# A nanobody meets an EH domain, one swap at a time

The target is an EH domain-containing protein.

Target sequence: PLCVILFVFVQLSNGNAAYEHYYRQLDPANTGKISAGDAAQFLKKSGLSDSTLGKIWDLADSDRKGYLDKRGFFIALRLVASAQGGNDISRNSLNKNVPAPKFVSVKL

Starting nanobody: QLQLVESGGGLVQAGGSMRLSCAASGTLGGFVMGWHRQAPGKQRELVAKILGGSTDYDDSVKGRFTISRDNTKNTVYLQMNSLKVEDTAVYYCAAQHIFNLDKEYWGQGTQVTVSS

Predicted complex (target, then binder):
Amino acid sequence: PLCVILFVFVQLSNGNAAYEHYYRQLDPANTGKISAGDAAQFLKKSGLSDSTLGKIWDLADSDRKGYLDKRGFFIALRLVASAQGGNDISRNSLNKNVPAPKFVSVKL
Amino acid sequence: QLQLVESGGGLVQAGGSMRLSCAASGTLGGFVMGWHRQAPGKQRELVAKILGGSTDYDDSVKGRFTISRDNTKNTVYLQMNSLKVEDTAVYYCAAQHIFNLDKEYWGQGTQVTVSS
């Protein structure tokens, strides 16, 4: 139901509106899909190493679709924020309370 | 360091089928895996690529070739059906991580020969 879906996104974002804002920049047509190329280009703006971003991608695209849906993108954003705070990237990283991620030259 | 080993090539009659395998020494998450081929006297060309479940094919093989992967075996496959003499080539497996496109990993290649 819609309430369960909204709850998942609020939990992933900790209620931070920046997550929805970033998503809408990458999927303005609301297709429900962000291509691997678009996601990679955006996530590199985090300043994180390619190795760290690779780990983030693997956790965010856990179903191995080769693209990110909204849930996967929110997971990626949460993991970026956790990594920017100095934390290791693992499945347990999703349980940490983190601020919004920061991206170079991306307007909120 | 990712290592790639191709297998499954050989001689096949036109109209026949063959499956190539590419075994990787590590996990394939985040890697764009591809099959390339090089016919005698020609440049190496991309045949098919896969990232997760998303696939893309050269027009010359659409409908005849299928790329797939088995993440539990770290293996990528190329199923080749309705083979033509012009499919004769050395087939190479290649890998690039989506966040490090400057680093390419290549196998040694496997010969596919399609006889009329």

Every structure and outcome here is a computed prediction, untested by experiment.

## The nanobody's CDR2 and CDR3 loops

The first round swaps the nanobody's threonine 55 to isoleucine (numbering runs sequentially along each chain). Grafting this onto the starting design leaves its predicted grip on the target about the same. Position 55 sits in the CDR2 binding loop, but neither side chain keeps a steady contact with the target, which probably explains the indifference. The starting design remains the incumbent, the best so far and the base for the next swap.

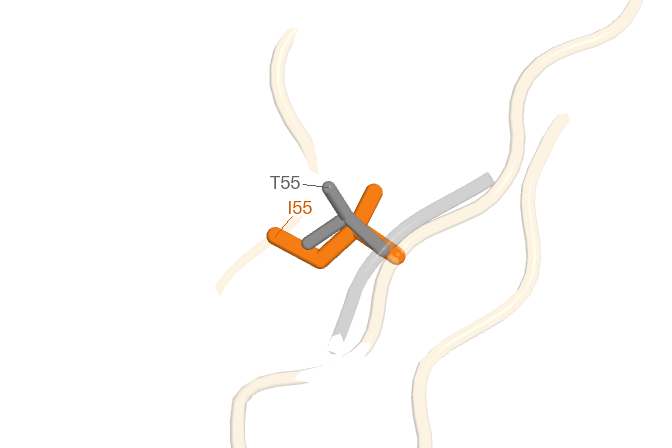
Threonine 55 (gray) to isoleucine (orange), with no target residue near enough to draw in the blue used for the target in close-ups. These views use one predicted model apiece and draw its polar contacts as dashes; only those that persist from model to model count as bonds in the text.

Bottom line on isoleucine 98 to valine, in CDR3: poorer predicted binding. Ile98 rests against the target's Trp57, whereas the valine variant cannot be placed on the target with confidence. Valine is also branched and hydrophobic but has one carbon fewer, so it may fall short of the tryptophan ring. Ile98 stays.

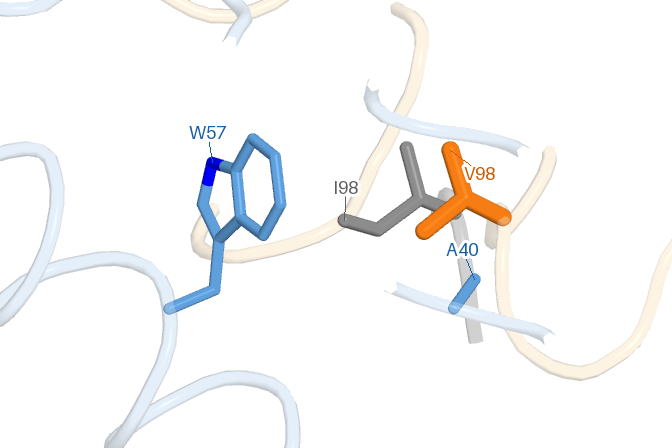
Isoleucine 98 to valine, beside the target's Ala40 and Trp57.

What glycine 53 to arginine does to predicted binding is strengthen it greatly. In CDR2, Gly53 makes backbone-to-backbone hydrogen bonds with Arg64 and Lys65, in a loop of the target. Arg53 keeps the Arg64 bond, gives up the one to Lys65 and adds a hydrogen bond to the backbone of the target's Asp63. A long side chain tipped with hydrogen-bond donors plausibly reaches a partner that glycine cannot. The Arg53 design becomes the incumbent.

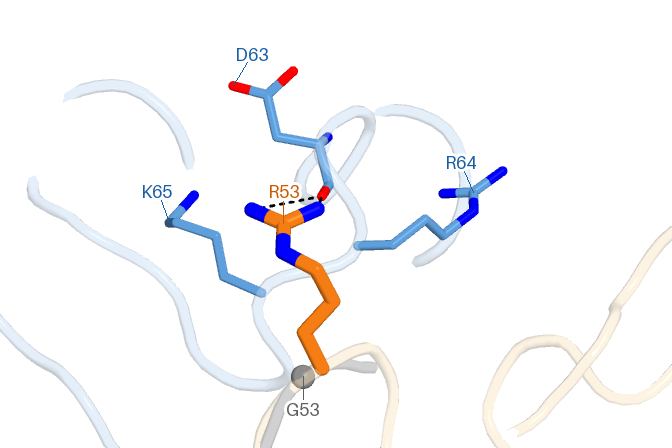
Glycine 53 to arginine, with the target's Asp63, Arg64 and Lys65.

Isoleucine 98 to leucine is predicted to be unfavorable against this target. Leu98 still meets the target's Trp57 and also touches its Ala36 and Ala40. Nearby, the target's Asp50 gains a hydrogen bond from the nanobody's Asn100 and a salt bridge with its Lys103. However, the nanobody's Phe99 loses a backbone hydrogen bond to the target's Lys44. Leucine's different branching may nudge CDR3 into a poorer fit despite the added contacts, and the swap is dropped.

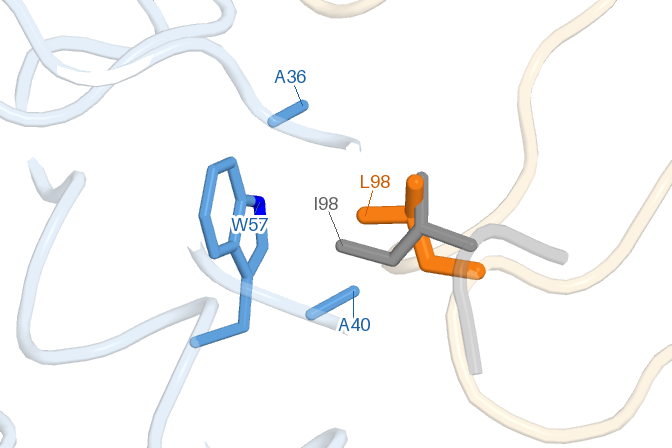
Isoleucine 98 to leucine, among the target's Ala36, Ala40 and Trp57.

Grafting serine 54 to histidine onto the incumbent sharply loosens its modelled grip. Ser54, in CDR2, hydrogen-bonds to the backbone of the target's Lys65 through both its own backbone and its hydroxyl. His54 makes neither bond and only grazes the target's Lys65 and Gly66. The ring appears to disrupt a close polar fit while offering little in return, so Ser54 stays.

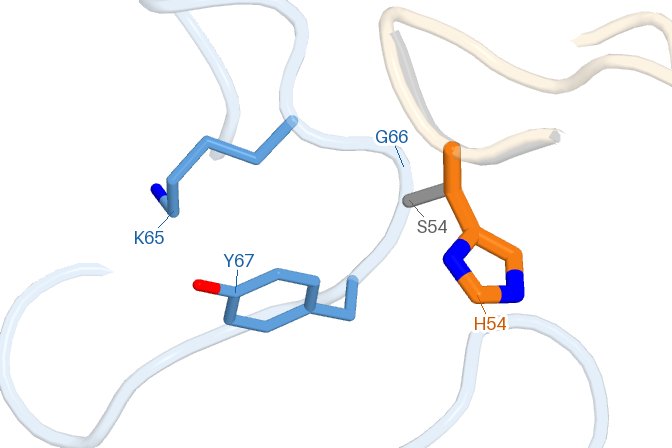
Serine 54 to histidine, next to the target's Lys65, Gly66 and Tyr67.

## The target's Trp57 helix and the loop beyond it

Bottom line on glycine 30 to serine: predicted binding essentially unaffected. Gly30, in CDR1, brushes Trp57 and Asp58 on a target helix, and Ser30 settles against Trp57. There seems to be room for a small side chain here, with little to gain from it. The incumbent keeps its glycine.

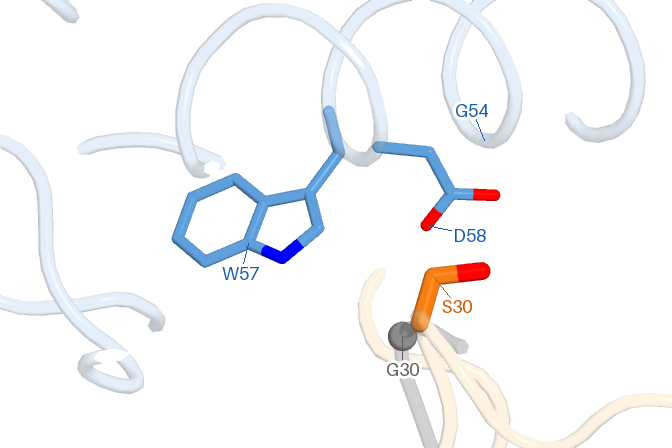
Glycine 30 to serine, near the target's Gly54, Trp57 and Asp58.

What phenylalanine 99 to tyrosine does to computed binding is weaken it severely. Phe99, in CDR3, nestles among the target's helical residues Ala40, Leu43, Lys44, Asp50, Leu53, Gly54 and Trp57, with a backbone hydrogen bond to Lys44. The tyrosine variant has no reliable bound position. Tyrosine adds only a hydroxyl, which suggests a snug, largely hydrophobic pocket with no space or bonding partner for that group. Phe99 is retained.

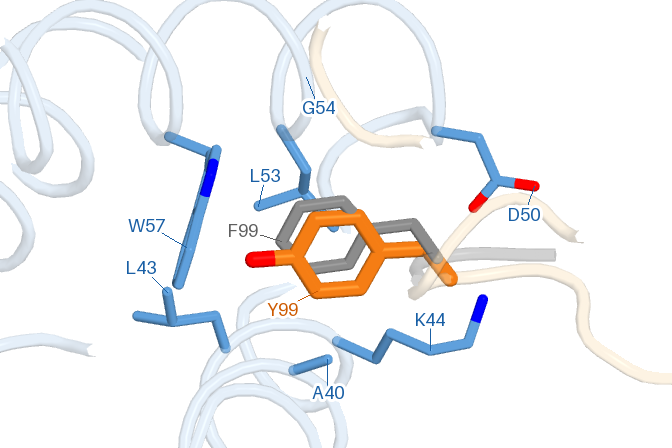
Phenylalanine 99 to tyrosine, laid onto the earlier design's pose among target residues including Leu43, Leu53 and Trp57.

Back in CDR2, arginine 53 to glutamate comes out as unfavorable for predicted binding. Glu53 preserves the backbone pairing with the target's Arg64 but loses the hydrogen bond to its Asp63 backbone. Charged glutamate cannot donate a hydrogen bond to a backbone carbonyl as arginine can, and it may also sit poorly near an aspartate. Arg53 carries forward.

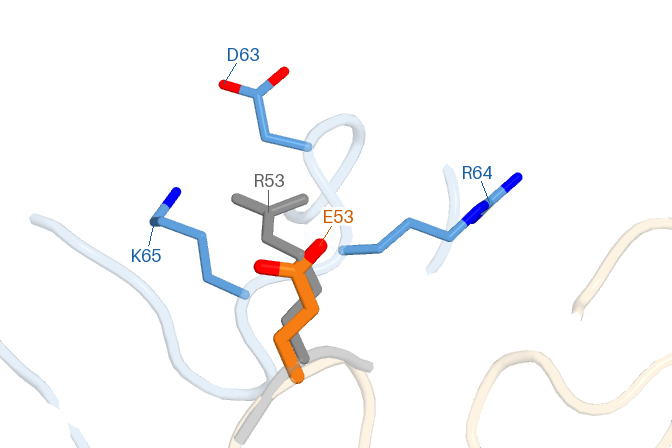
Arginine 53 to glutamate, facing the target's Asp63, Arg64 and Lys65.

Grafting leucine 51 to asparagine onto the incumbent greatly loosens its expected grip. Leu51, in CDR2, lies against the target's Gly66, and with asparagine the prediction no longer settles on a trustworthy complex. Glycine leaves its backbone open to close packing, and a greasy leucine probably covers that surface better than a polar amide does. Leu51 stays.

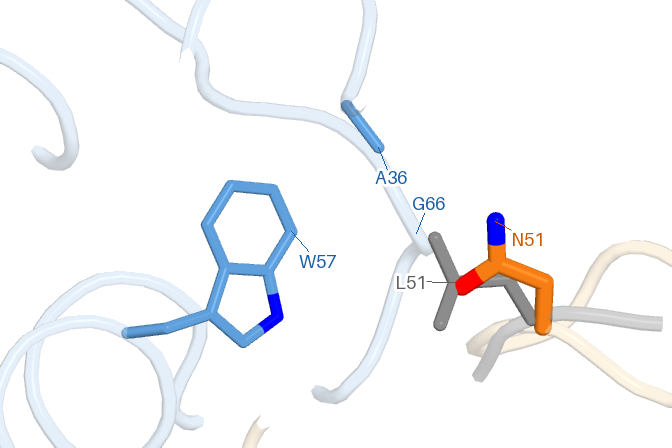
Leucine 51 to asparagine, with the target's Ala36, Trp57 and Gly66.

Bottom line on serine 54 to tyrosine: much poorer predicted binding. Where Ser54 bonds to the backbone of the target's Lys65, the tyrosine variant gives no dependable arrangement to inspect. Taken with histidine, this suggests that a broad, rigid ring fits badly against this target loop. The incumbent is unchanged.

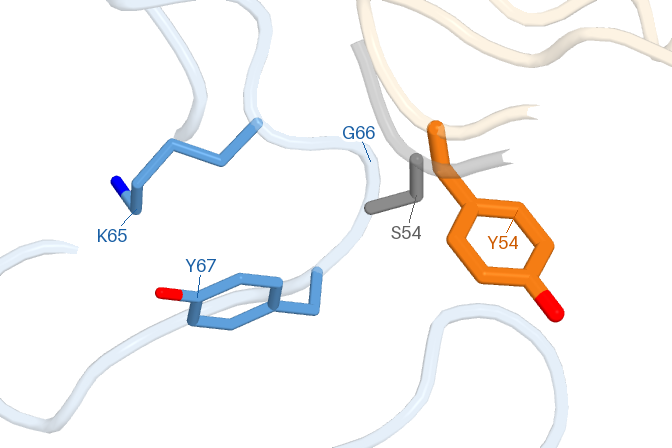
Serine 54 to tyrosine, beside the target's Lys65, Gly66 and Tyr67.

## CDR1 and CDR3 along the target's helices

What glycine 29 to tyrosine does to modelled binding is weaken it greatly. Gly29, in CDR1, only skims the target's Asp58, while Tyr29 presses on both that residue and the target's Gly54. The nanobody's Arg53 and His97 also gain packing against the target's Arg64 and Asp50, respectively. These contacts do not explain the loss, though CDR1 may need glycine's backbone freedom. Gly29 is kept.

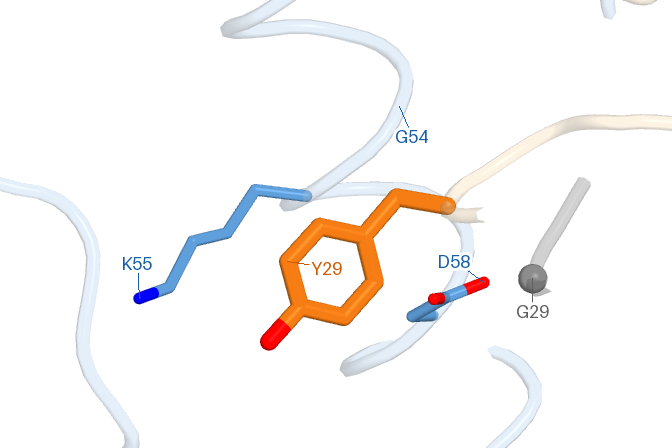
Glycine 29 to tyrosine, near the target's Gly54, Lys55 and Asp58.

Phenylalanine 99 to methionine is predicted to be strongly unfavorable. Met99 still contacts the target's Ala40, Asp50, Leu53 and Trp57 and keeps the backbone bond to Lys44, but packing against Leu43, Lys44 and Gly54 disappears. Elsewhere, the nanobody's Gly30 gains a backbone hydrogen bond to the target's Asp58, while Ser54 in CDR2 loses its backbone pairing with the target's Lys65. A slim, flexible chain probably fills the pocket less well than a flat ring. Phe99 stays.

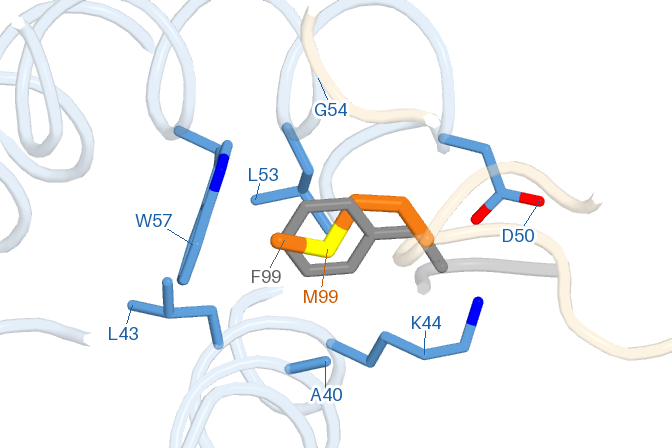
Phenylalanine 99 to methionine, surrounded by target residues including Ala40, Leu43, Lys44 and Trp57.

Grafting asparagine 100 to histidine onto the incumbent loosens its predicted grip by a wide margin. Asn100, in CDR3, makes only glancing contact with the target's Asp50, and His100 is similarly light on the target's Asp50 and Lys44. So small a change in contacts leaves the large drop unexplained. The swap is discarded.

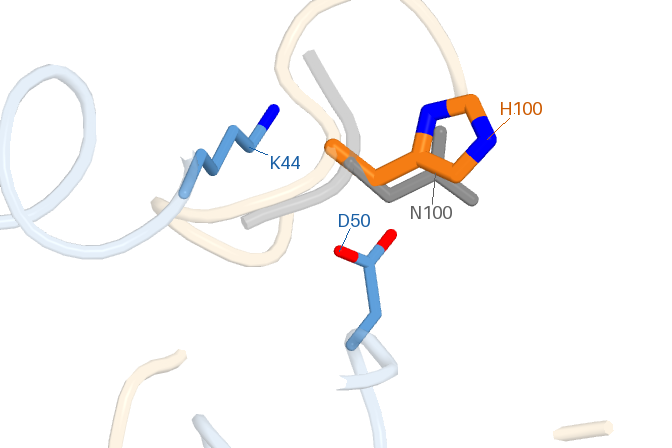
Asparagine 100 to histidine, with the target's Lys44 and Asp50.

## CDR2 against the target's Asp63 to Tyr67 loop

Bottom line on serine 54 to isoleucine: improved predicted binding. Ile54 trades serine's hydrogen bonds with the target's Lys65 for packing against its Gly66 and Tyr67. The nanobody's Arg53 shifts its backbone pairing from the target's Arg64 to Lys65, and Ile98 in CDR3 picks up contact with the target's Ala36. A compact, branched hydrophobic side chain seems to fit where the rings did not, while its neighbor takes over the link to Lys65. This design, with Arg53 and Ile54, becomes the incumbent.

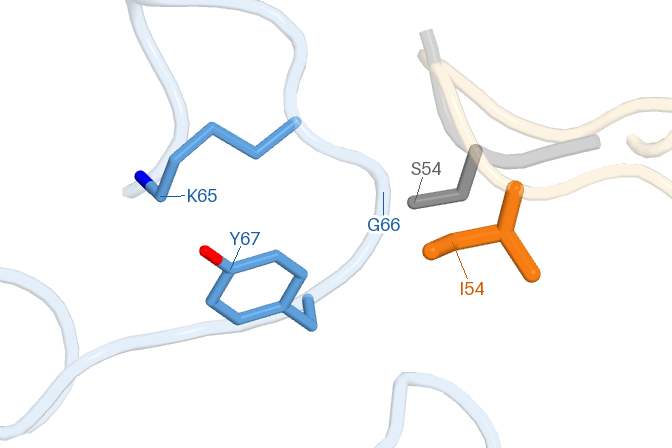
Serine 54 to isoleucine, alongside the target's Lys65, Gly66 and Tyr67.

What isoleucine 54 to arginine does to expected binding is weaken it sharply. Arg54 still lies against the target's Gly66 but loses Tyr67, and the nanobody's Arg53 moves its backbone pairing from the target's Lys65 back to Arg64. A long, charged side chain is probably a poor substitute for compact packing, particularly beside a loop with positive charges of its own. Ile54 carries forward.

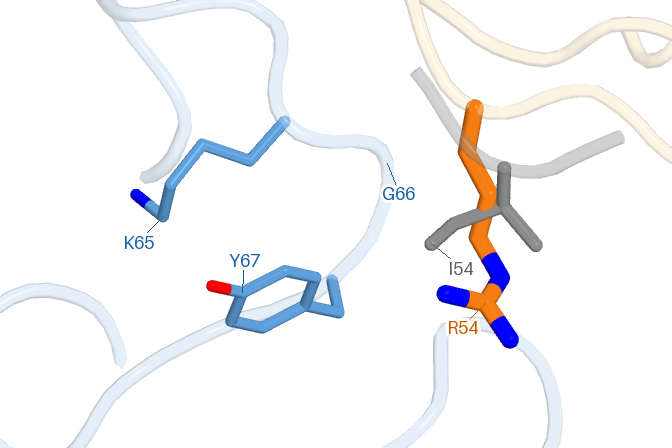
Isoleucine 54 to arginine, with the target's Lys65, Gly66 and Tyr67.

For arginine 53 to histidine, the computed effect on binding is unfavorable. His53 keeps the packing and backbone pairing with the target's Lys65 and adds a backbone bond to its Arg64, but the hydrogen bond to the Asp63 backbone is gone. Histidine is likely too short to reach it. Glycine and glutamate also lack this bond and also trail arginine, which points to it as a source of the advantage. Arg53 stays.

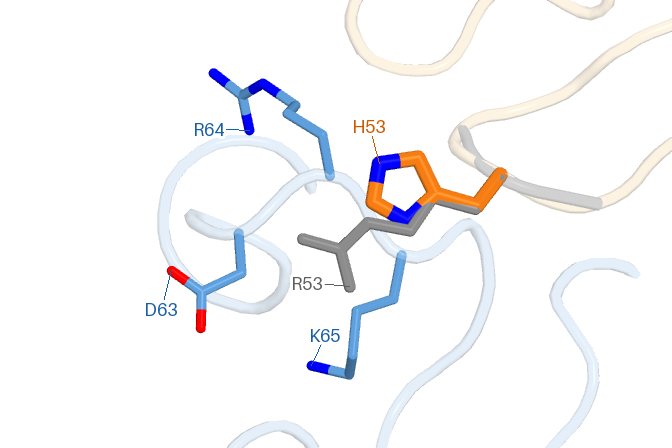
Arginine 53 to histidine, beside the target's Asp63, Arg64 and Lys65.

## CDR3 and the helical pocket

Grafting isoleucine 98 to leucine onto the incumbent, now carrying Ile54, greatly loosens its predicted grip. Both side chains touch the target's Ala36, Ala40 and Trp57. With leucine, the nanobody's His97 and Asn100 gain contacts with the target's Asp50, and Phe99 in CDR3 again loses its backbone hydrogen bond to the target's Lys44. Seeing this trade in two backgrounds suggests that isoleucine's shape helps seat the neighboring phenylalanine. Ile98 is kept.

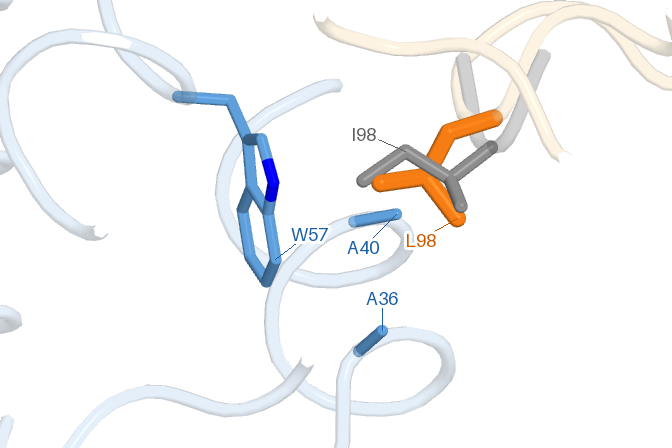
Isoleucine 98 to leucine, shown with the target's Ala36, Ala40 and Trp57.

Bottom line on phenylalanine 99 to arginine: far poorer predicted binding. Phe99 fills the pocket lined by the target's Leu43, Leu53 and Trp57, whereas the arginine variant cannot be positioned with any assurance. Burying a charge among those nonpolar side chains is probably costly, even with the target's Asp50 nearby. The incumbent stands.

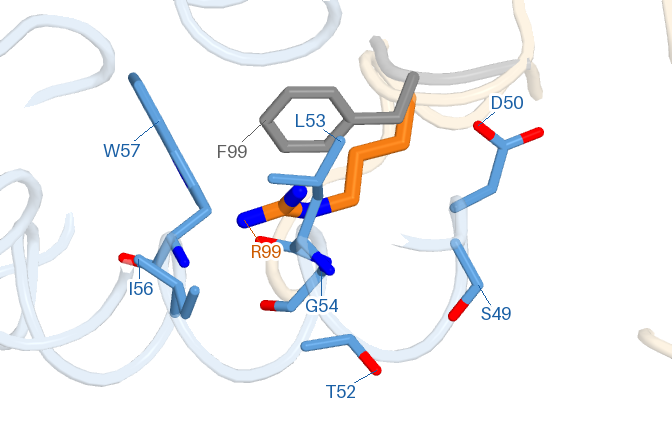
Phenylalanine 99 to arginine, laid onto the earlier design's pose near target residues including Asp50, Leu53 and Trp57.

## The whole interface

The best design overall carries two swaps, glycine 53 to arginine and serine 54 to isoleucine. It is predicted to bind far better than the starting nanobody, and its interface is modelled with confidence.

Final nanobody: QLQLVESGGGLVQAGGSMRLSCAASGTLGGFVMGWHRQAPGKQRELVAKILGRITDYDDSVKGRFTISRDNTKNTVYLQMNSLKVEDTAVYYCAAQHIFNLDKEYWGQGTQVTVSS

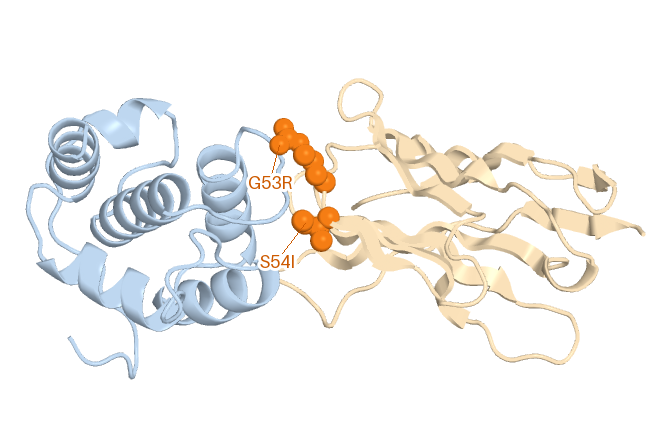
The final complex, with the target pale blue, the nanobody pale orange and the side chains that differ from the start as orange spheres.

The predictions favor a binder that holds two patches of this target. At the helical pocket, they favor phenylalanine at nanobody position 99, with its backbone bonded to the target's Lys44. An added hydroxyl, a flexible chain and a positive charge all fare much worse there. Next door, position 98 does best with isoleucine against the target's Ala36, Ala40 and Trp57, and even valine and leucine fall short.

At the target's loop, the predictions favor arginine at nanobody position 53, reaching the target's Asp63 backbone, and a compact hydrophobic isoleucine at 54, covering the target's Gly66 and Tyr67. They argue against glycine, glutamate or histidine at 53, aromatic rings or arginine at 54, and polar asparagine in place of Leu51.

Around the edges, the nanobody tolerates serine at 30 and isoleucine at 55 without clear benefit. Light contact does not make a position free to change, however. Tyrosine at 29 and histidine at 100 both cost a great deal of predicted binding, so the predictions favor leaving Gly29 and Asn100 as they are.